Mutating a minibinder against a plant C2 domain-containing protein

The target is a C2 domain-containing protein from Pentapetalae, possibly a single domain of it.

Target sequence: MAGGVLEVTLVEAQGLKNMDFFVKMNTYVVIQYGNQKHTSNVAKGSGTKPIWNEKFTFNVEYPGGEDHKYMLWFRIMDTQKLLDHDVVVGESKVYVKDVIALGTERGKAELRSAKHRVVLQDKTYAGEISVALTFTLNS

Starting binder sequence: DFWEMQYDILDYLEKRDPERAEQLRNFLIRLQKKMEGMSPEEQEKLKKKVRKEYEKHGSKDIEEVKKEKAKQ

Predicted structure:
Amino acid sequence: MAGGVLEVTLVEAQGLKNMDFFVKMNTYVVIQYGNQKHTSNVAKGSGTKPIWNEKFTFNVEYPGGEDHKYMLWFRIMDTQKLLDHDVVVGESKVYVKDVIALGTERGKAELRSAKHRVVLQDKTYAGEISVALTFTLNS
Amino acid sequence: DFWEMQYDILDYLEKRDPERAEQLRNFLIRLQKKMEGMSPEEQEKLKKKVRKEYEKHGSKDIEEVKKEKAKQ
């Protein structure tokens, strides 16, 4: 069993479904890996093409347990002042076993920024989220 | 009434700007769900806030809907 750090660079999104009528959306992202969770800053007034450019780190063990999913779960949220209720704009699930396995073998592995589908609860397409990944094996 | 006006605006937008019509439809669904948990007094306060948003961000479209309704 090896340990390491998965760095997630949350770059931007595009083509999001606009959930607001009066103003442009104010979006943030909740990123979860197992029971570890991070929340981005709000991209105020960015509408359907927010830019975050934020980095987050997760502790990773490889191989994980029998039920381990090796999954980053991105939930894009819109903060709504009038209704005082945050709304899910969409989600994206990114499987990271391969980058972790390669980085475990070589000490480090990187995946350059790539677009991942954002979907609604019914799985219909709702844009893309751009994410870069770096796994670094602990010394 | 409040909801009748909302649906009149939605119908107007469907003909002219379907994307904004969809945005309004989604907003109205969320608004209705929020109001289900409110007392009548709280609902009226929220309706007042929504009317203020139309005034602040209201467009020629909203005024056109009011004019079309008044002609009937």

All structures and outcomes here are computed rather than measured, with each mutation judged by how a structure prediction model scores the interface.

1. L24R and N26F, both in helix 2 of the binder, make predicted affinity fall sharply, so the starting design remains the template, the best design so far. Binder L24 lies against target F21, while N26 only grazes target K17, N18 and M19. The variant cannot be placed reliably on the target. A charge where leucine met an aromatic ring is a plausible cause, but the two mutations are not separated.

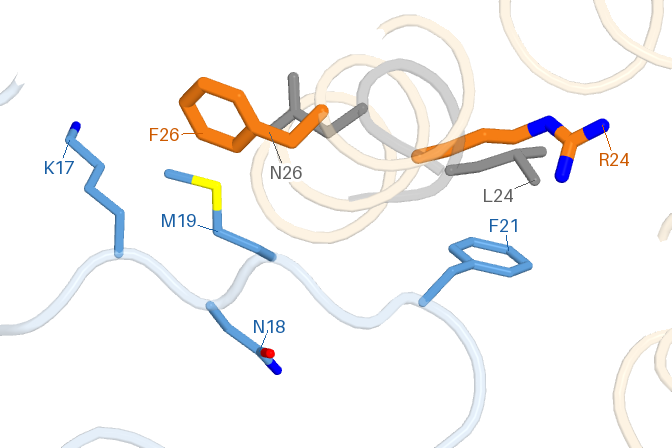
L24R and N26F near target K17, N18, M19 and F21, with old side chains in gray, new ones in orange and target residues in blue. In every panel, a dashed line is a polar contact in that particular model; the description keeps to bonds found in a majority of the models.

2. R20K in helix 2 and Y54A in helix 3 give a variant far inferior by the score. In the template, R20 touches target F21, and Y54 touches both F21 and F22. Alanine removes a ring from this aromatic cluster, which may be why no dependable binding mode emerges.

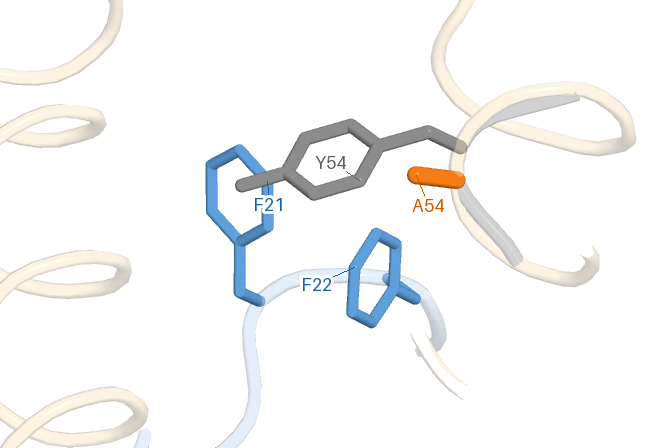
Y54A beside target F21 and F22, with the variant laid onto the template's pose.

3. R20K alone is computed to be unfavorable. Lysine keeps the positive charge and still reaches target F21, but arginine's flat guanidinium group may suit the ring better. The loss is smaller than in variant 2, suggesting that Y54A does harm of its own there.

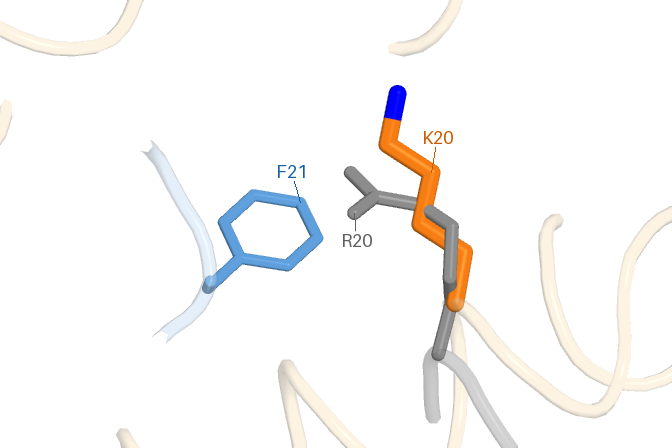
R20K next to target F21.

4. With E22R in helix 2 and E53I in helix 3, predicted affinity falls. Binder E22 forms a salt bridge with target K17, and E53 rests against target F22 and L82. Arginine would turn that attraction into repulsion, although the variant's placement is uncertain and either mutation could be responsible.

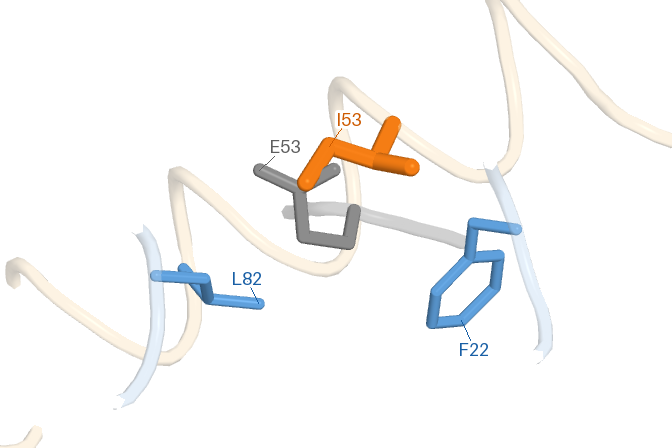
E53I with target F22 and L82.

5. Q23V in helix 2 and K66R in helix 3 are together superior by the score, and this variant becomes the template. Binder Q23 contacts target N18 and F21, whereas the valine contacts D20 and F21. A compact nonpolar side chain may be a better neighbor for the phenylalanine. Position 66 has no lasting target contact with either residue, so Q23V is the likelier contributor, though it is not tested alone.

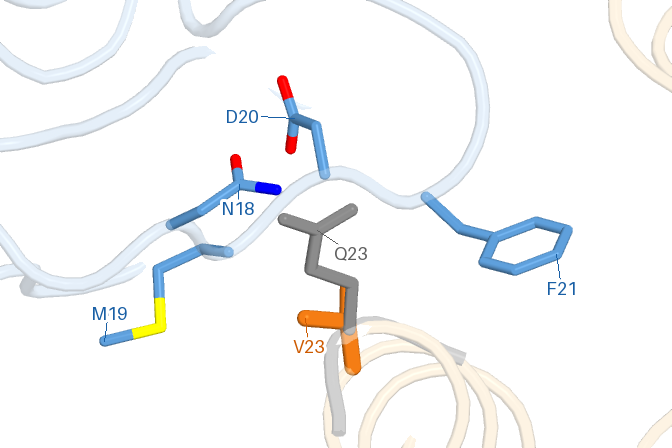
Q23V along target N18, M19, D20 and F21.

6. The binder mutation V23H is computed to be strongly unfavorable. Histidine gains a hydrogen bond to target N18 but gives up valine's contacts with D20 and F21, and binder K34 stops packing against target L83. The new polar bond apparently cannot repay the lost packing, as is common where water competes for the same groups.

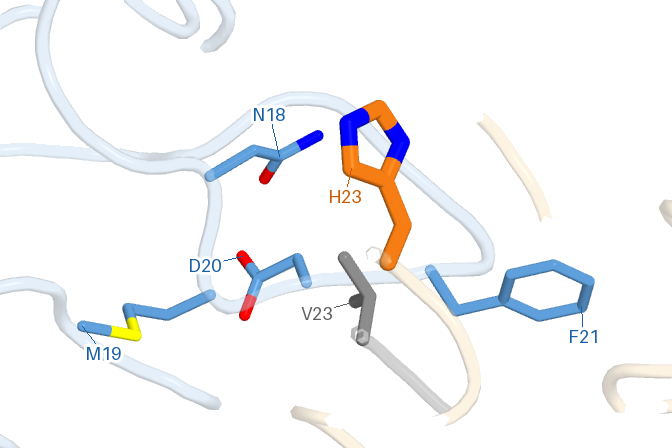
V23H along target N18, M19, D20 and F21.

7. Combining R20V with E53F lowers predicted affinity. V20 still meets target F21, and F53 extends the glutamate's contacts with target F22 and L82 to target F21 and V23. Other contacts shift: binder K49 gains target L82, for example, but L13 loses target F21, F27 loses target F22, and R30 loses its hydrogen bond to the target M19 backbone. The bulky ring may displace its neighbors, or the missing arginine may be the cost.

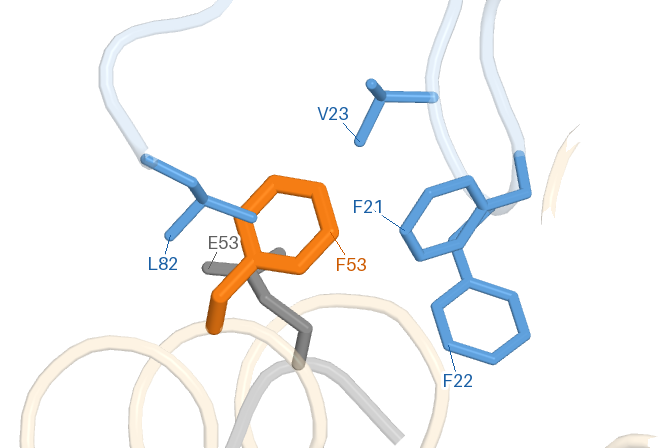
E53F among target F21, F22, V23 and L82.

8. The variant carrying L24Y and K34V, both in helix 2, is far inferior by the score. Tyrosine keeps leucine's contact with target F21. Binder K34 lies against target L83 and hydrogen-bonds to its backbone, whereas valine touches target H85 instead. Although binder L46 picks up L83, the lost bond or the extra bulk at position 24 may outweigh that.

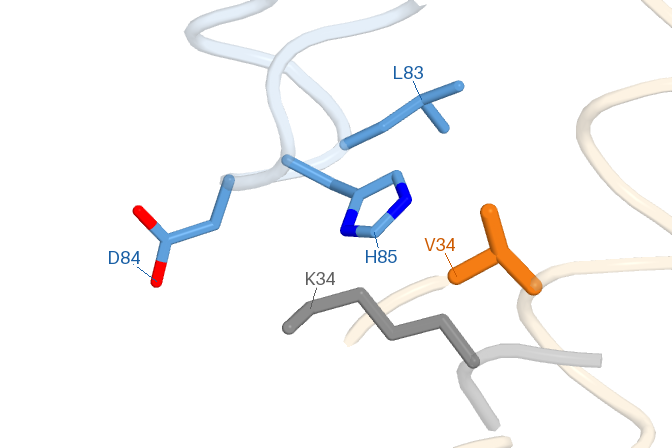
K34V near target L83, D84 and H85.

9. Predicted affinity drops steeply with L24V and H57I. In the template, L24 meets target F21, and H57 in helix 3 meets target F22 and V23. The variant has no trustworthy pose to inspect. Both replacements are hydrophobic but branch close to the backbone, so shape and reach may matter here as well as nonpolar character.

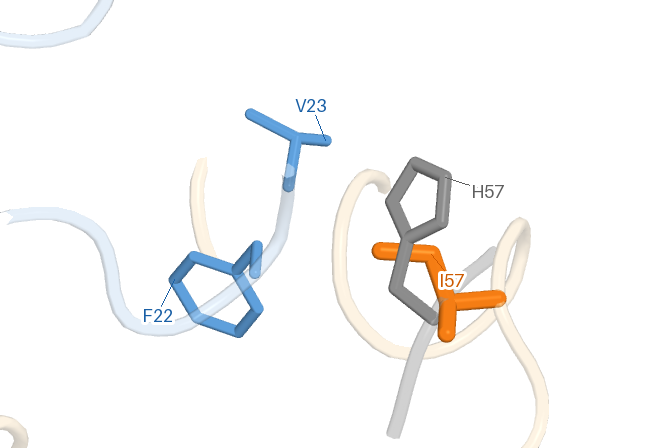
H57I by target F22 and V23, with the variant superimposed on the template's pose.

10. E53A is computed to be favorable and joins the template. Alanine stays against target F22 but, in this model, no longer reaches L82. Meanwhile, binder I62 takes over from Y54 in touching target F21. As the only mutation, E53A accounts for the gain, probably because it removes a carboxylate from hydrophobic surroundings, where shedding water is costly.

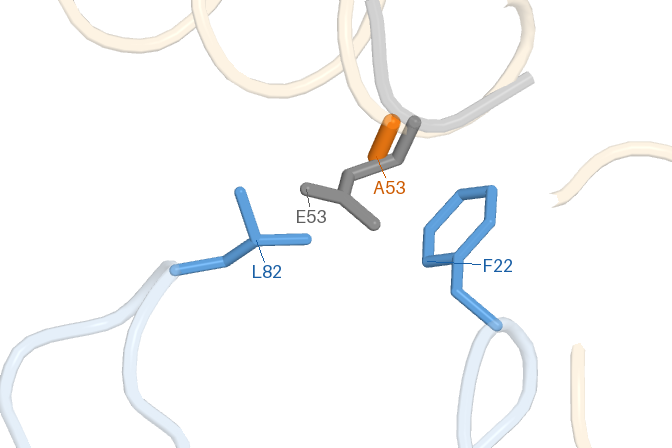
E53A beside target F22 and L82.

11. L24G paired with H57Y is markedly inferior by the score. The model cannot settle on a bound arrangement. Glycine deletes the side chain that meets target F21 and tends to destabilize helices, while tyrosine needs more room than histidine beside target F22 and V23. Either could contribute.

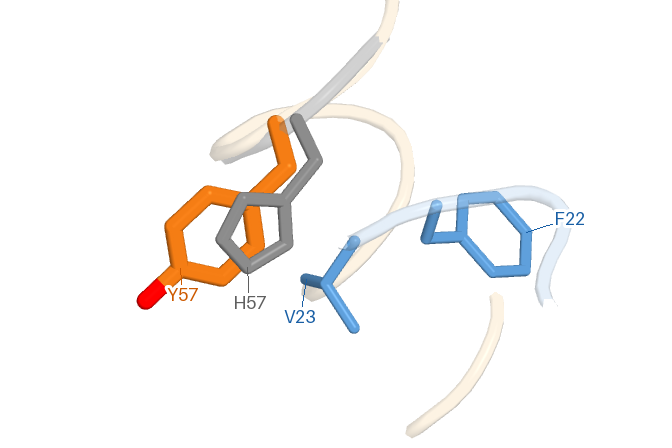
H57Y near target F22 and V23, with the variant overlaid on the template's pose.

12. L31Q in helix 2 and Y54R in helix 3 bring a large fall in predicted affinity. In the template, L31 contacts target L83 and Y54 contacts target F22, but the variant's contacts are too uncertain to read. Both mutations put strongly polar groups opposite nonpolar side chains, which probably spoils the match.

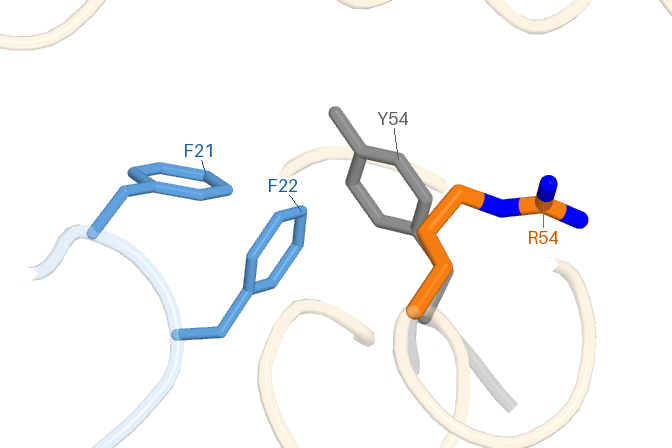
Y54R with target F21 and F22.

13. With Q32E in helix 2 and G58A in helix 3, predicted affinity rises, and both pass into the template. Position 32 makes no consistent target contact before or after, and A58 merely brushes target F21. Binder V23 gains target M19 and L46 gains target L83, while I62 leaves target F21 and R30 loses its bond to the M19 backbone. These exchanges do not clearly explain the result. Alanine may steady helix 3, but neither mutation is isolated.

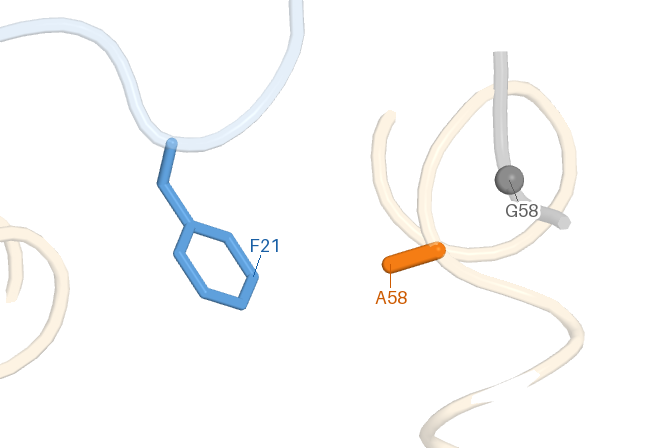
G58A near target F21.

14. F27V and K34M, both in helix 2, are computed to be highly unfavorable. Binder F27 spans target F22, L82 and L83, whereas valine only skims target M19 and F21. Methionine stays against L83 but cannot donate lysine's hydrogen bond. Binder L31 and L46 also lose L83, though R30 regains its bond to M19. Together, the mutations appear to loosen the hold on the target's two leucines.

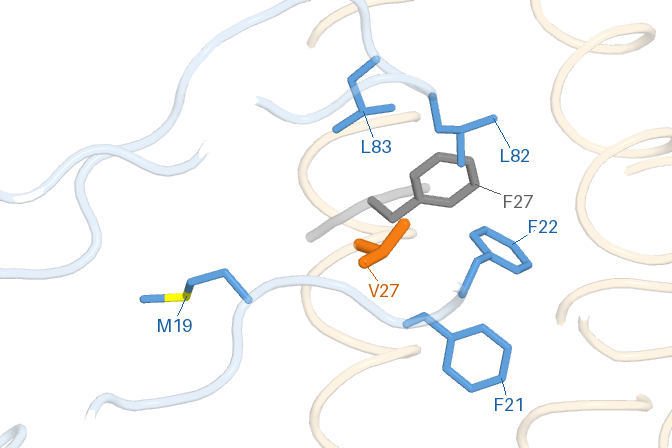
F27V among target M19, F21, F22, L82 and L83.

15. R20K, now made on the updated template, is again inferior by the score. Lysine touches target F21 as arginine does, and binder Y54 even regains that residue, so the contacts alone do not explain the loss. The agreement with variant 3 suggests a preference for arginine that goes beyond charge.

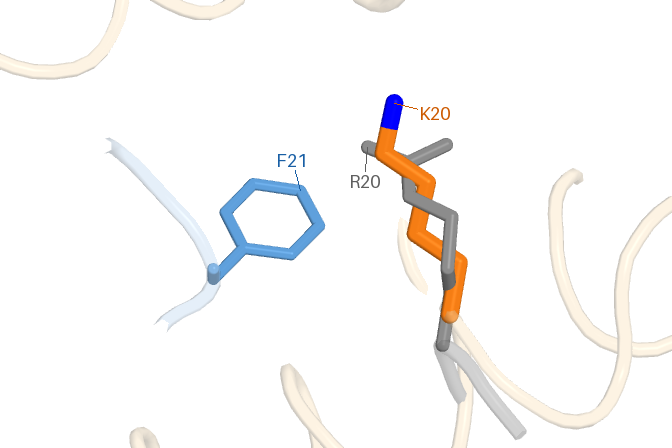
R20K beside target F21.

16. Introducing E19L in helix 2 together with H57Y reduces predicted affinity. Neither residue at binder position 19 holds a target contact. Tyrosine keeps histidine's partners, target F22 and V23, while the binder's own V23 loses target M19. The cause is unclear, but the milder outcome hints that L24G matters in variant 11, although the templates differ.

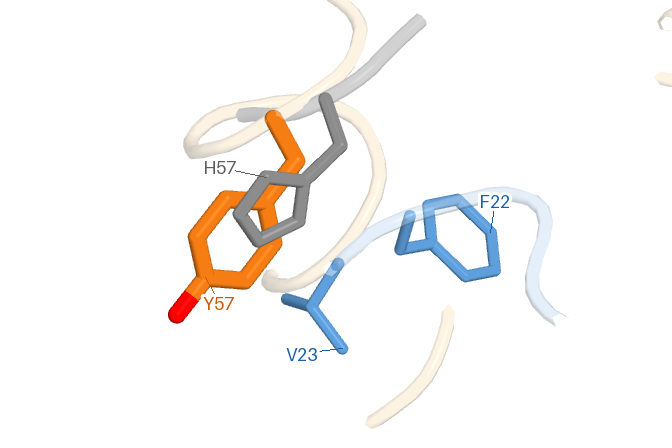
H57Y next to target F22 and V23.

17. V50F and H57V, both in helix 3, prove far inferior by the score, leaving the template unchanged. Binder V50 sits against target L82, and H57 against target F22 and V23. No convincing complex is predicted for the variant. Phenylalanine may crowd the first site, or valine may fall short of the second.

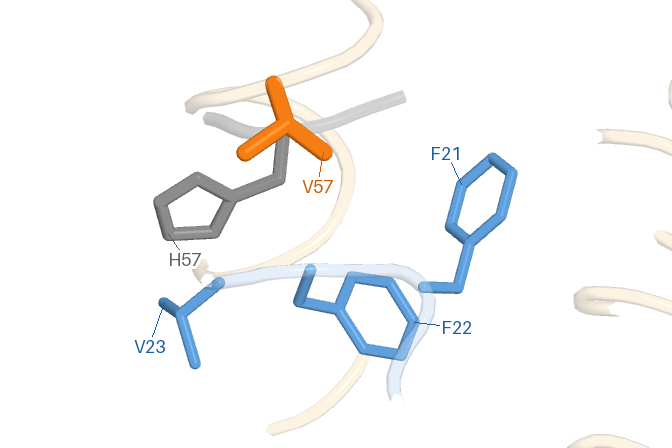
H57V near target F21, F22 and V23.

The best design overall is variant 13, which carries Q23V, Q32E, E53A, G58A and K66R. Its predicted affinity is far above that of the starting binder, and its interface is modelled with confidence.

Final binder sequence: DFWEMQYDILDYLEKRDPERAEVLRNFLIRLEKKMEGMSPEEQEKLKKKVRKAYEKHASKDIEEVRKEKAKQ

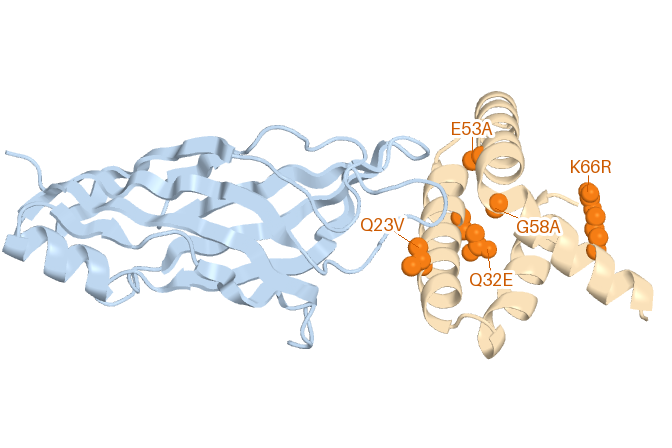
The final complex, with the target in pale blue, the binder in pale orange and side chains that differ from the start as orange spheres.

The predictions favor a binder that covers two hydrophobic loop segments of the target, F21 to V23 and L82 to L83. Binder L13, R20, V23 and L24 surround target F21, while A53, Y54 and H57 meet target F22. Binder L31, L46, K49 and V50 line the two target leucines, and the ring of F27 bridges both segments. Hydrogen bonds run from binder K34 to the target L83 backbone and from R30 to target Q80.

Single mutations give the clearest preferences in the binder: arginine over lysine at 20, valine over histidine at 23, and alanine over glutamate at 53. Paired mutations suggest, less firmly, keeping leucine at 24 and 31, aromatic rings at 27 and 54, lysine at 34, valine at 50, histidine at 57 and a helix-friendly alanine at 58. The predictions argue against putting new charges on the hydrophobic patch, shrinking the aromatic residues that cover it, or trading packing against target F21 for a hydrogen bond.